Fitting a nanobody to a RelE/ParE family toxin

This site posed a problem of mixed chemistry: an arginine and acidic side chains shared one surface with leucines, isoleucines and prolines, so a binder had to cover hydrophobic groups while accommodating charges of both signs. The target was a type II toxin-antitoxin system RelE/ParE family toxin from an unclassified Sphingopyxis, and the binder was a 120-residue nanobody. Every structure and outcome here came from computation, not from an assay.

Target sequence: MTTASRPCGAKSRRASTVARPARSTGTASWNESSAPKAMRNITVRPAAEADIDNAADYTIEQWGIEQARHYIGDIRRAIERLAMDGLRHPKEADVLPGLRRARSGHHFIFYLIDDEQVDVIRVLHERRDATRQLKG

Starting nanobody: QVQLQESGGGSVQAGGSLRLSCVASGSFFRIVSSDWYRQAPGKQRELVAGIIPGLPPDYGDFVKGRFTISRDNAKNTVYLQMDSLKPEDTAVYYCAAFAYRGGGRYRRYWGHGTQVTVSS

Predicted structure:
């Protein structure tokens, strides 16, 4: 959703809001009401794009192009939703610190997330061992 | 706070080489990923290369074997060796790191960027 095409130099956003610990002082209601509505930028790493292509090829072969369009579309929509709901999904700290996963169909979307960006690392079938795949 | 400082940018003729470096310093428990991005005027920022320990490096499709990312964990330094440079590689190159800060907190940090200019 965000079209942050402007080169910002990451430093400028750091100086503004993040350095203010007073926001953590228990005025919880205003934190909720002042939370930014802006969605995070999404980067899908080349390895994750290849994973999605492989899933598409498999689904086409087994179920045809219309089912593949639907299935891959669901994966893409789940990735896009991470810009807003990415902190709601389970952590996978034992695999990689900071890693989370979100399910779409029979695949897990593995990603890193902070306030500004979602970084999709891999998209792996539920039967693949994420530890071995993410360990290389 | 984590600070990232890039170096090694500059001007070079097409076909030439540059080696970018990025040193991470500051207060953190662990760097989870180390990445290089670039942004040319009028274009969106794009991933050039990235390293997550234990995984093979990722490279953007445009790299086509010309660049190599590497990391020296002892020095908290990530490198980008750029060979066979083309004018379309002209951009500001940014170092980025996703870091664990303790207490379940993670954050991506960015360097200031270093200009790479490749002339024909």
């Amino acid at each position: 959703m965000t079209t942050a095409s402007r080169p910002c130099g990451a430093k400028s956003r750091r100086a503004s809001t993040v350095a203010r610990p007073a926001r953590s002082t228990g005025t919880a209601s205003w934190n909720e009401s002042s939370a930014p509505k802006a969605m995070r930028n999404i980067t899908v790493r080349p390895a994750a794009e290849a994973d999605i292509d492989n899933a598409a090829d498999y689904t086409i072969e087994q179920w045809g192009i219309e089912q593949a369009r639907h299935y891959i579309g669901d994966i893409r929509r789940a990735i896009e939703r991470l810009a807003m709901d990415g902190l709601r999904h389970p952590k996978e700290a034992d695999v990689l610190p900071g890693l989370r996963r979100a399910r779409s169909g029979h695949h897990f979307i593995f990603y890193l997330i902070d306030d500004e960006q979602v970084d999709v690392i891999r998209v792996l079938h539920e039967r693949r061992d994420a530890t071995r795949q993410l360990k290389g | 706070q984590v600070q990232l400082q890039e170096s090694g940018g500059g001007s070079v003729q097409a076909g030439g080489s540059l080696r970018l470096s990025c040193v991470a310093s500051g207060s953190f428990f662990r760097i989870v990923s180390s990445d290089w991005y670039r942004q040319a005027p009028g274009k969106q920022r794009e991933l050039v290369a990235g390293i997550i320990p234990g995984l093979p490096p990722d490279y953007g499709d445009f790299v086509k074997g010309r660049f190599t990312i590497s990391r020296d964990n002892a020095k908290n330094t990530v490198y980008l060796q750029m060979d066979s440079l083309k004018p379309e590689d002209t951009a500001v190159y940014y170092c980025a790191a996703f870091a664990y800060r303790g207490g379940g907190r993670y954050r991506r940090y960015w360097g200031h960027g270093t200009q790479v200019t490749v002339s024909s």

Numbering runs sequentially along each chain and follows no antibody scheme. At the start, the nanobody's CDR1 and CDR2 reached target Arg45, Leu96 and Pro97, while CDR3 lay against target Leu112, Ile113 and their neighbours. Every swap was made in the nanobody, and each variant was built on and compared with the current lead, meaning the best design up to that point.

1. Pro53Ser in CDR2 was paired with Arg107Lys in CDR3. Pro53 had no steady contact with the target, and Arg107 only grazed target Asp114. According to the structural model, the pair increased binding, and this variant became the current lead. Ser53 brushed target Leu96, and Lys107 stayed at the edge of Asp114. The pose shifted, bringing binder Ile52 against target Arg45 and taking binder Val32 off target Leu112. Removing proline's backbone constraint may have let CDR2 settle differently, but neither swap was tested alone.

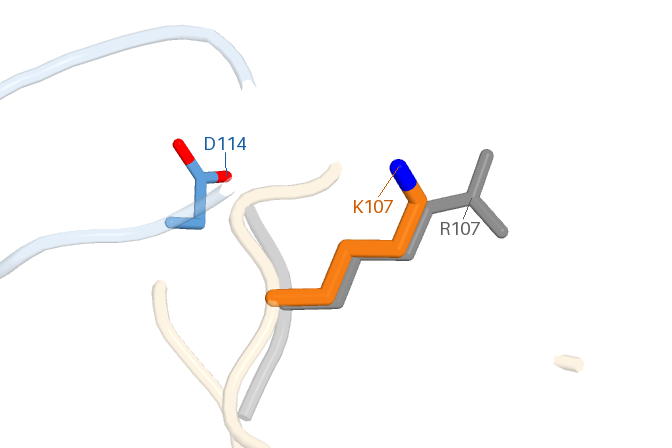
Arg107Lys near target Asp114, with the old binder laid onto the new pose, the old side chain in gray, the new one in orange and the target's residues in blue. Throughout, dashed lines are the polar contacts of just the one model drawn; the discussion ignores those that don't recur across predictions.

2. Asp35Gln changed a CDR1 residue that formed a salt bridge with target Arg45 while sitting close to the like charge of target Asp119. Predicted binding after this swap was far weaker, and the lead was kept. The model could not place the variant with confidence, so there were no new contacts to read. Glutamine would have relieved any repulsion from Asp119, but it is longer and cannot form a salt bridge. The likely lesson was that pairing with Arg45 was worth more than the nearby acid cost.

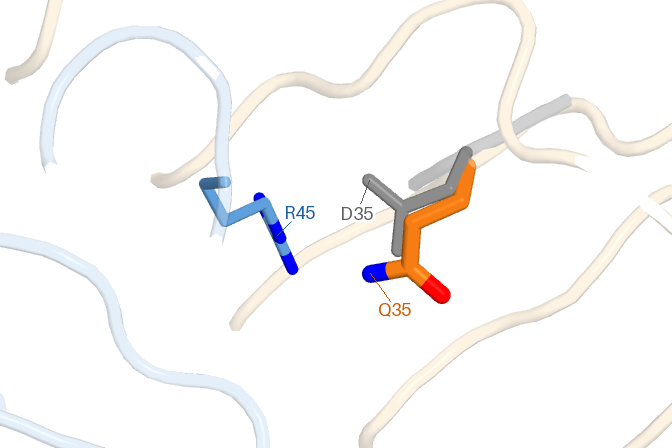
Close-up of Asp35Gln with target Arg45.

3. Tyr100Asp replaced a CDR3 aromatic that had no consistent contact with the target. The variant was predicted to associate more readily than the current lead and took its place. Asp100 made no steady contact either, although the pose moved. An effect on loop shape or overall charge was possible, but the contacts did not explain the gain.

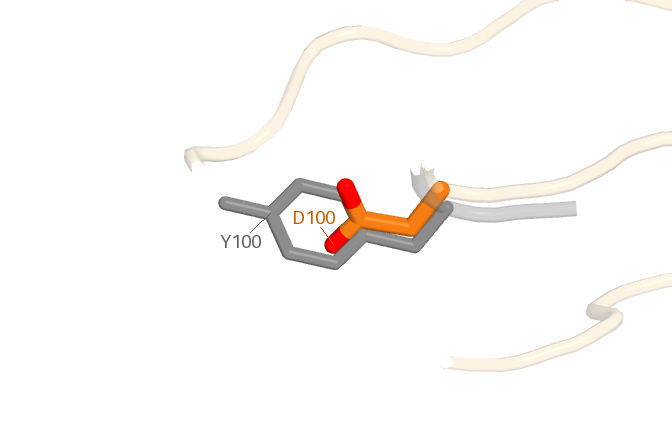
Close-up of Tyr100Asp, with no target residue near enough to be drawn.

4. Ile52Val in CDR2 came with Ala99Val in CDR3. Ile52 had packed against target Arg45, Leu96 and Ile121, whereas Ala99 had no steady partner. The variant's computed affinity rose above that of the current lead, and both swaps were carried forward. In a shifted pose, Val52 kept the same partners and Val99 remained without one. Valine is isoleucine shortened by a carbon, still branched and nonpolar, and it was evidently large enough for this patch. The contacts did not reveal which swap supplied the gain.

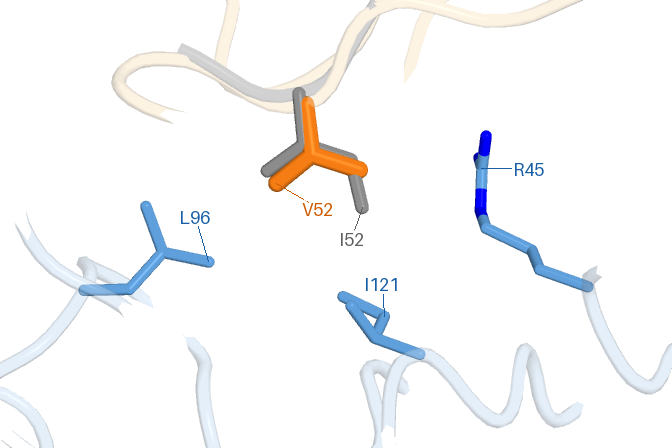
Ile52Val among target Arg45, Leu96 and Ile121, with the old binder laid onto the new pose.

5. Ser33Tyr in CDR1 was combined with Asp58Tyr in CDR2. Ser33 had lightly touched target Arg45. Asp58 had rested on target Pro46 and Ala47, at the start of a helix, and hydrogen bonded to the Ala47 backbone. With both tyrosines in place, the nanobody became a far weaker binder in the model, and the variant was dropped. Tyr33 packed against target Arg45 and Leu112 and hydrogen bonded to Asp119, while Tyr58 hydrogen bonded to Arg45 and lay against it and Pro46. However, the Ala47 bond was gone, and binder Val52 lost target Arg45 and Ile121. The rings seemed to make their contacts by displacing better ones, though their separate effects were unknown.

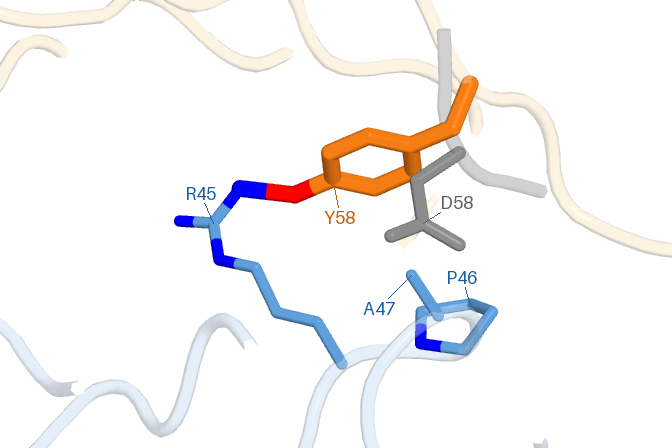
Close-up of Asp58Tyr with target Arg45, Pro46 and Ala47.

6. Val32Ile in CDR1 and Phe98Tyr in CDR3 each enlarged a side chain a little. Val32 by then sat against target Leu96 and Leu112, and Phe98 against target Leu112 and Ile113. The structural model indicated that binding was essentially unaffected, so the lead stayed. Ile32 kept Leu96 but traded Leu112 for Pro97. Tyr98 retained the ring's packing and added a hydrogen bond to the Ile113 backbone, while binder Val52 slipped off target Leu96. Either both swaps were tolerated or their gains and losses cancelled.

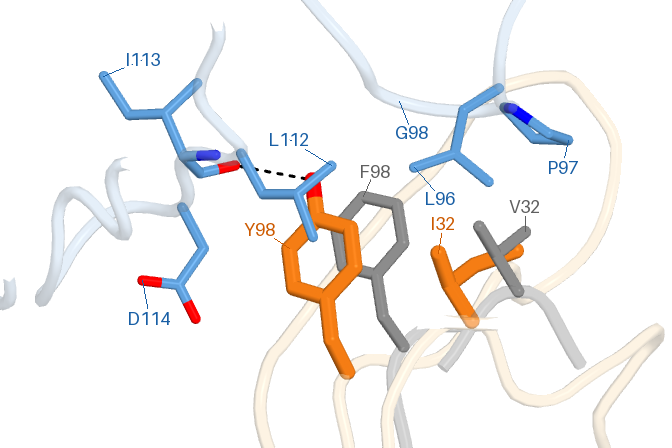
Phe98Tyr and Val32Ile with target Leu96, Pro97, Gly98, Leu112, Ile113 and Asp114.

7. Asp35Ser was made together with Tyr59Trp in CDR2. Asp35 had held the salt bridge to target Arg45, and Tyr59 had only skimmed target Pro46. Modelled binding after these swaps was much weaker, and neither was kept. Ser35 and binder Ser33 both hydrogen bonded to Arg45, and Trp59 remained marginal. Binder Phe98 and Arg108 came to rest on target Asp114, but Arg108 lost its backbone hydrogen bond there, and binder Val52 left target Arg45 and Ile121. Neutral hydrogen bonds probably could not replace the charge pair, in keeping with Asp35Gln, although Trp59 may have contributed.

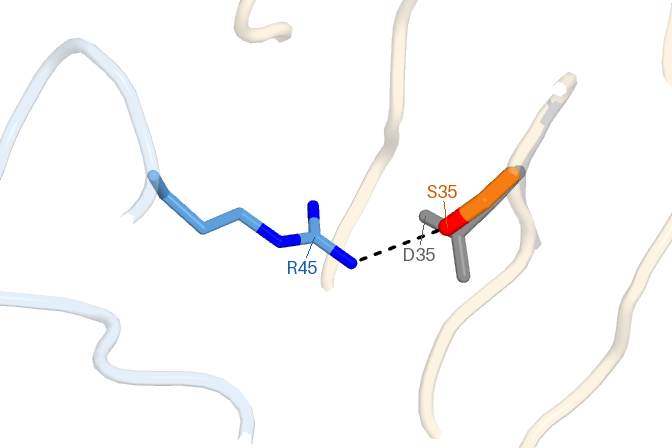
Asp35Ser beside target Arg45, with the old binder laid onto the new pose.

8. Asp35Trp, on its own, put a large ring where the aspartate had sat paired with target Arg45 and close to target Asp119. This variant was expected to associate far less readily than the current lead and was set aside. Trp35 packed against target Arg45, Asp119 and Ile121, and binder Val52 lost Ile121. New salt bridges joined binder Asp58 to target Arg45 and binder Arg108 to target Asp114. Neither these nor the added packing made up the loss, which suggested that Arg45 was best met by an acid at position 35 specifically.

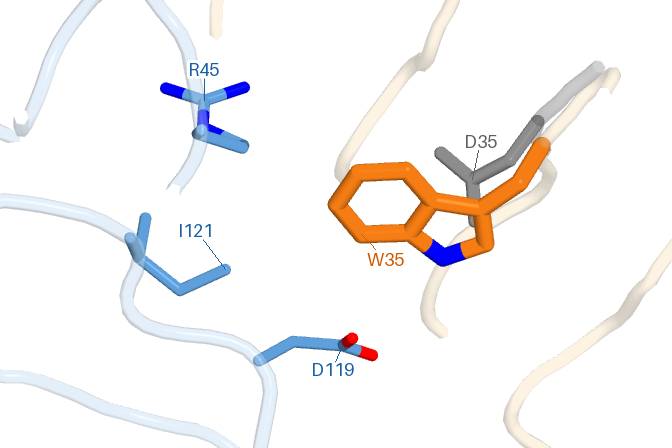
Close-up of Asp35Trp with target Arg45, Asp119 and Ile121.

9. Val32Ala and Phe98His altered the side chains covering target Leu96 and Leu112 (Val32) and target Leu112 and Ile113 (Phe98). Predicted affinity sank far below that of the current lead, which was retained. Ala32 made only glancing contact with target Pro97 and Leu112. His98 kept phenylalanine's partners and hydrogen bonded to the Ile113 backbone, while binder Arg108 exchanged its backbone bond to target Asp114 for a salt bridge. Since the Ile32 and Tyr98 pair had been tolerated, the probable cause was reduced hydrophobic cover, from the smaller alanine, the more polar ring or both.

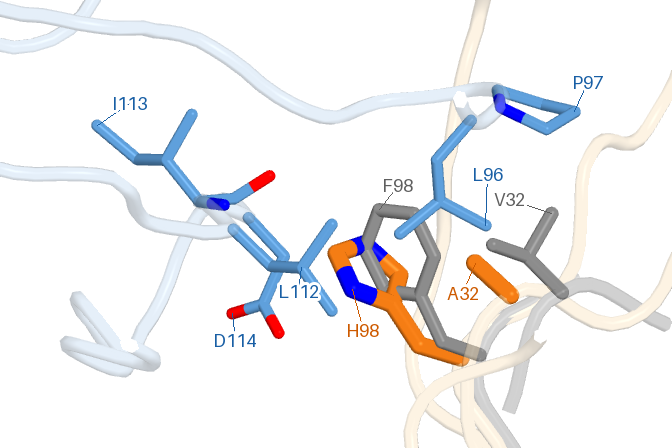
Phe98His and Val32Ala with target Leu96, Pro97, Leu112, Ile113 and Asp114.

10. Gly54Ser in CDR2 accompanied Arg108Leu in CDR3. Gly54 had formed a backbone-to-backbone hydrogen bond with the target's last residue, Gly136. Arg108 had a salt bridge with target Asp119, packing against Gln117 and a backbone hydrogen bond to Asp114, though it lay near the like charge of Arg45. Once these swaps were introduced, the nanobody was predicted to be a weaker binder, and the lead did not change. Leu108 preserved the Gln117 and Asp114 contacts but not the salt bridge, and Ser54 touched Gly136 without the backbone bond. Binder Ser53 gained packing on target Leu96 as binder Val32 lost it. The missing charge pair was a plausible cause, but it was not isolated.

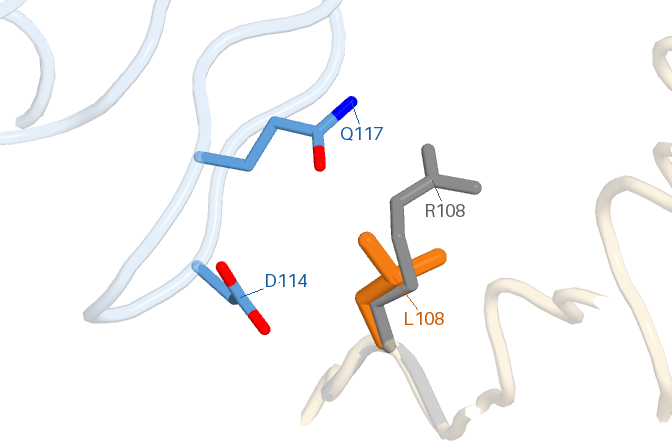
Arg108Leu with target Asp114 and Gln117, the old binder laid onto the new pose.

11. Val52Thr put a hydroxyl in place of a methyl on the side chain nestled against target Arg45, Leu96 and Ile121. In the structural model this decreased binding, so valine stayed. Thr52 held on to Leu96 alone, and binder Asp58 moved against Arg45. Threonine and valine are nearly the same shape, so polarity was the likely problem. Isoleucine and valine had both reached across this largely nonpolar patch, where a hydroxyl would give up water for little return.

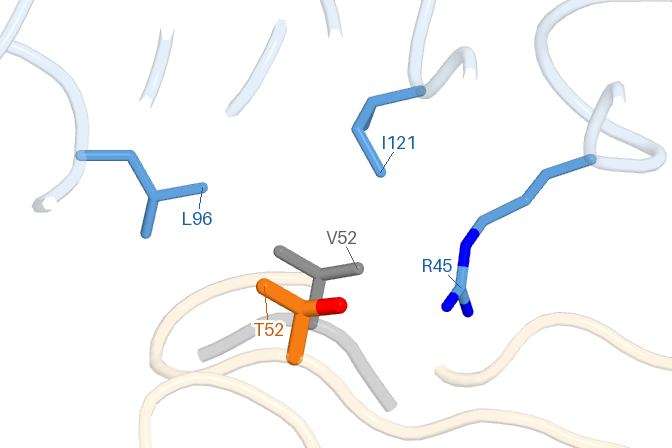
Close-up of Val52Thr with target Arg45, Leu96 and Ile121.

12. Gly50Gln added a side chain at a CDR2 position that had only just reached target Arg45. Computed binding after the swap was far weaker, and the variant went no further. Gln50 hydrogen bonded to target Asp119, but binder Asp35 lost its salt bridge with Arg45, and binder Val52 lost target Arg45 and Ile121. Arg45 paired with binder Asp58 instead, as it had with Asp35Trp, and binder Phe98 picked up target Asp114. Glycine had probably been leaving the room that Arg45 needed to meet Asp35.

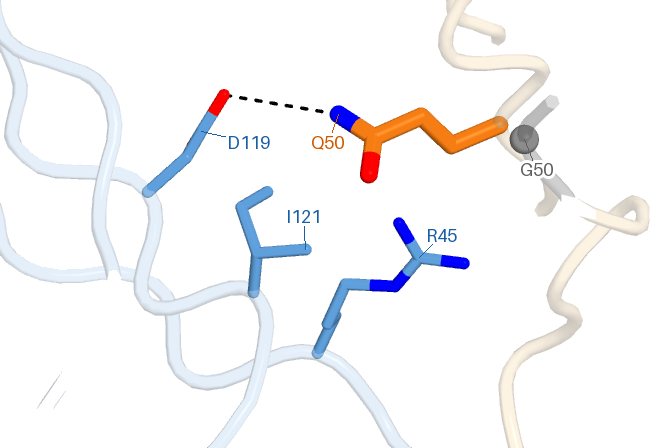
Close-up of Gly50Gln with target Arg45, Asp119 and Ile121.

13. Arg30Met in CDR1 was tried with Gly54Gln. Arg30 had leaned on target Pro97, and Gly54 had its backbone bond to target Gly136. The variant was predicted to associate about as readily as the current lead and did not replace it. Met30 still packed against Pro97, suggesting that this contact needed no charge. Gln54 touched Gly136 without the hydrogen bond. Binder Ser53 again took over target Leu96 from binder Val32, and binder Asp58 gained contact with target Arg45. Because position 54 changed much as it had in variant 10, that earlier decline looked more likely to have come from Arg108Leu.

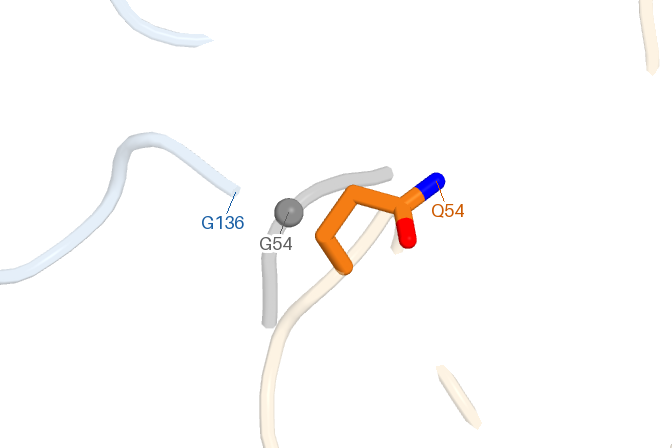
Close-up of Gly54Gln with target Gly136.

14. Asp58Leu replaced the acid that sat against target Pro46 and Ala47 and hydrogen bonded to the Ala47 backbone. The variant's modelled affinity fell well below that of the current lead, and it was discarded. No reliable pose emerged. Leucine resembles aspartate in outline but has no side-chain hydrogen bond acceptor, and the exposed backbone amides at the start of a helix suit a carboxylate. Losing that match could account for this result and for part of the drop in the variant carrying Tyr58.

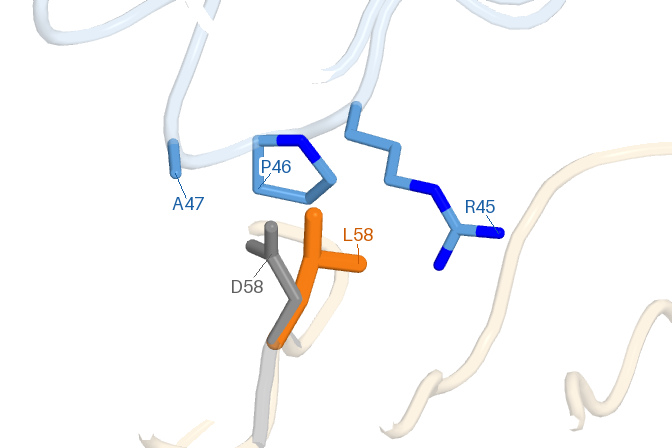
Asp58Leu with target Arg45, Pro46 and Ala47, the variant laid onto the earlier design's pose.

15. Ser53Thr added a methyl to a CDR2 residue in light contact with target Leu96 and Leu134. With it, the nanobody was predicted to be neither a tighter nor a weaker binder, and serine was kept. The pose shifted, and Thr53 brushed only Leu96. The position seemed too peripheral for so small a change to matter.

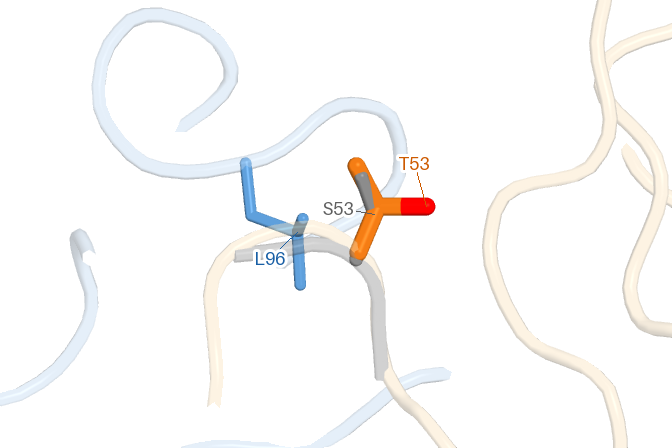
Close-up of Ser53Thr with target Leu96.

16. Asp35Tyr was combined with Tyr106Lys in CDR3. Asp35 had been paired with target Arg45, while Tyr106 had lain on target Pro97 and Gly98 and hydrogen bonded to the Gly98 backbone. According to the structural model, the swaps greatly decreased binding, and the lead stood. The variant could not be positioned with any certainty. Lysine lacks a flat ring to lay on proline, but replacing Asp35 alone had already caused large predicted losses, so this result said little about Tyr106 itself.

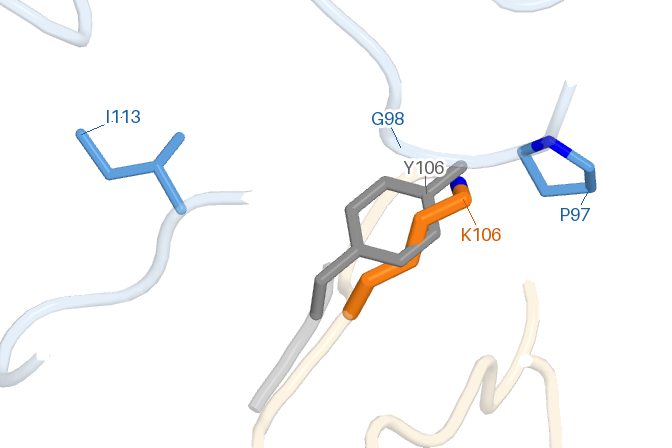
Tyr106Lys with target Pro97, Gly98 and Ile113, the variant laid onto the earlier design's pose.

The best design overall was variant 4, carrying Ile52Val, Pro53Ser, Ala99Val, Tyr100Asp and Arg107Lys. It was predicted to bind far better than the starting nanobody, with a confidently modelled interface.

Final nanobody: QVQLQESGGGSVQAGGSLRLSCVASGSFFRIVSSDWYRQAPGKQRELVAGIVSGLPPDYGDFVKGRFTISRDNAKNTVYLQMDSLKPEDTAVYYCAAFVDRGGGRYKRYWGHGTQVTVSS

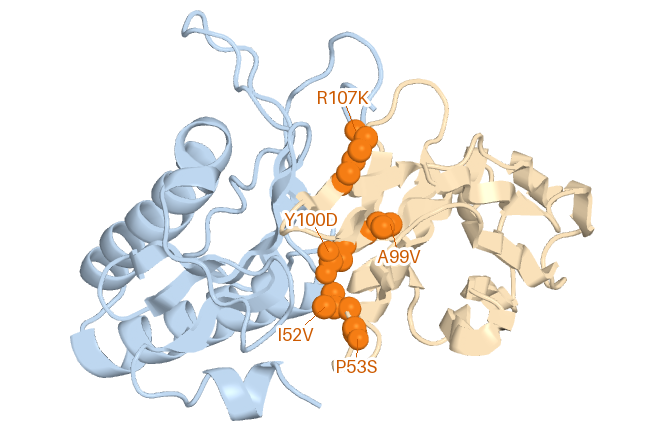
The whole final complex, with the target in pale blue, the binder in pale orange and the side chains that differ from the start as orange spheres.

Above all, the predictions favored binder Asp35 facing target Arg45, with glycine at binder position 50 apparently leaving room for the pair. They also favored Asp58 against the backbone of target Ala47 and, less certainly, Arg108 opposite target Asp119. Around these polar contacts they favored a branched nonpolar residue at binder position 52 for target Leu96 and Ile121, valine or isoleucine at 32 near target Leu96, and phenylalanine or tyrosine at 98 over target Leu112 and Ile113. Binder Tyr106 on target Pro97 and Leu55 on target Leu134 added to the interface, but neither was tested alone.

The predicted gains came from swaps at positions with little direct contact, plus a conservative trim at 52, and binder positions 30, 53 and 54 appeared tolerant. The predictions argued against replacing the acids at 35 or 58, making the hydrophobic contacts more polar, or crowding target Arg45 with larger side chains, even when those side chains made new hydrogen bonds.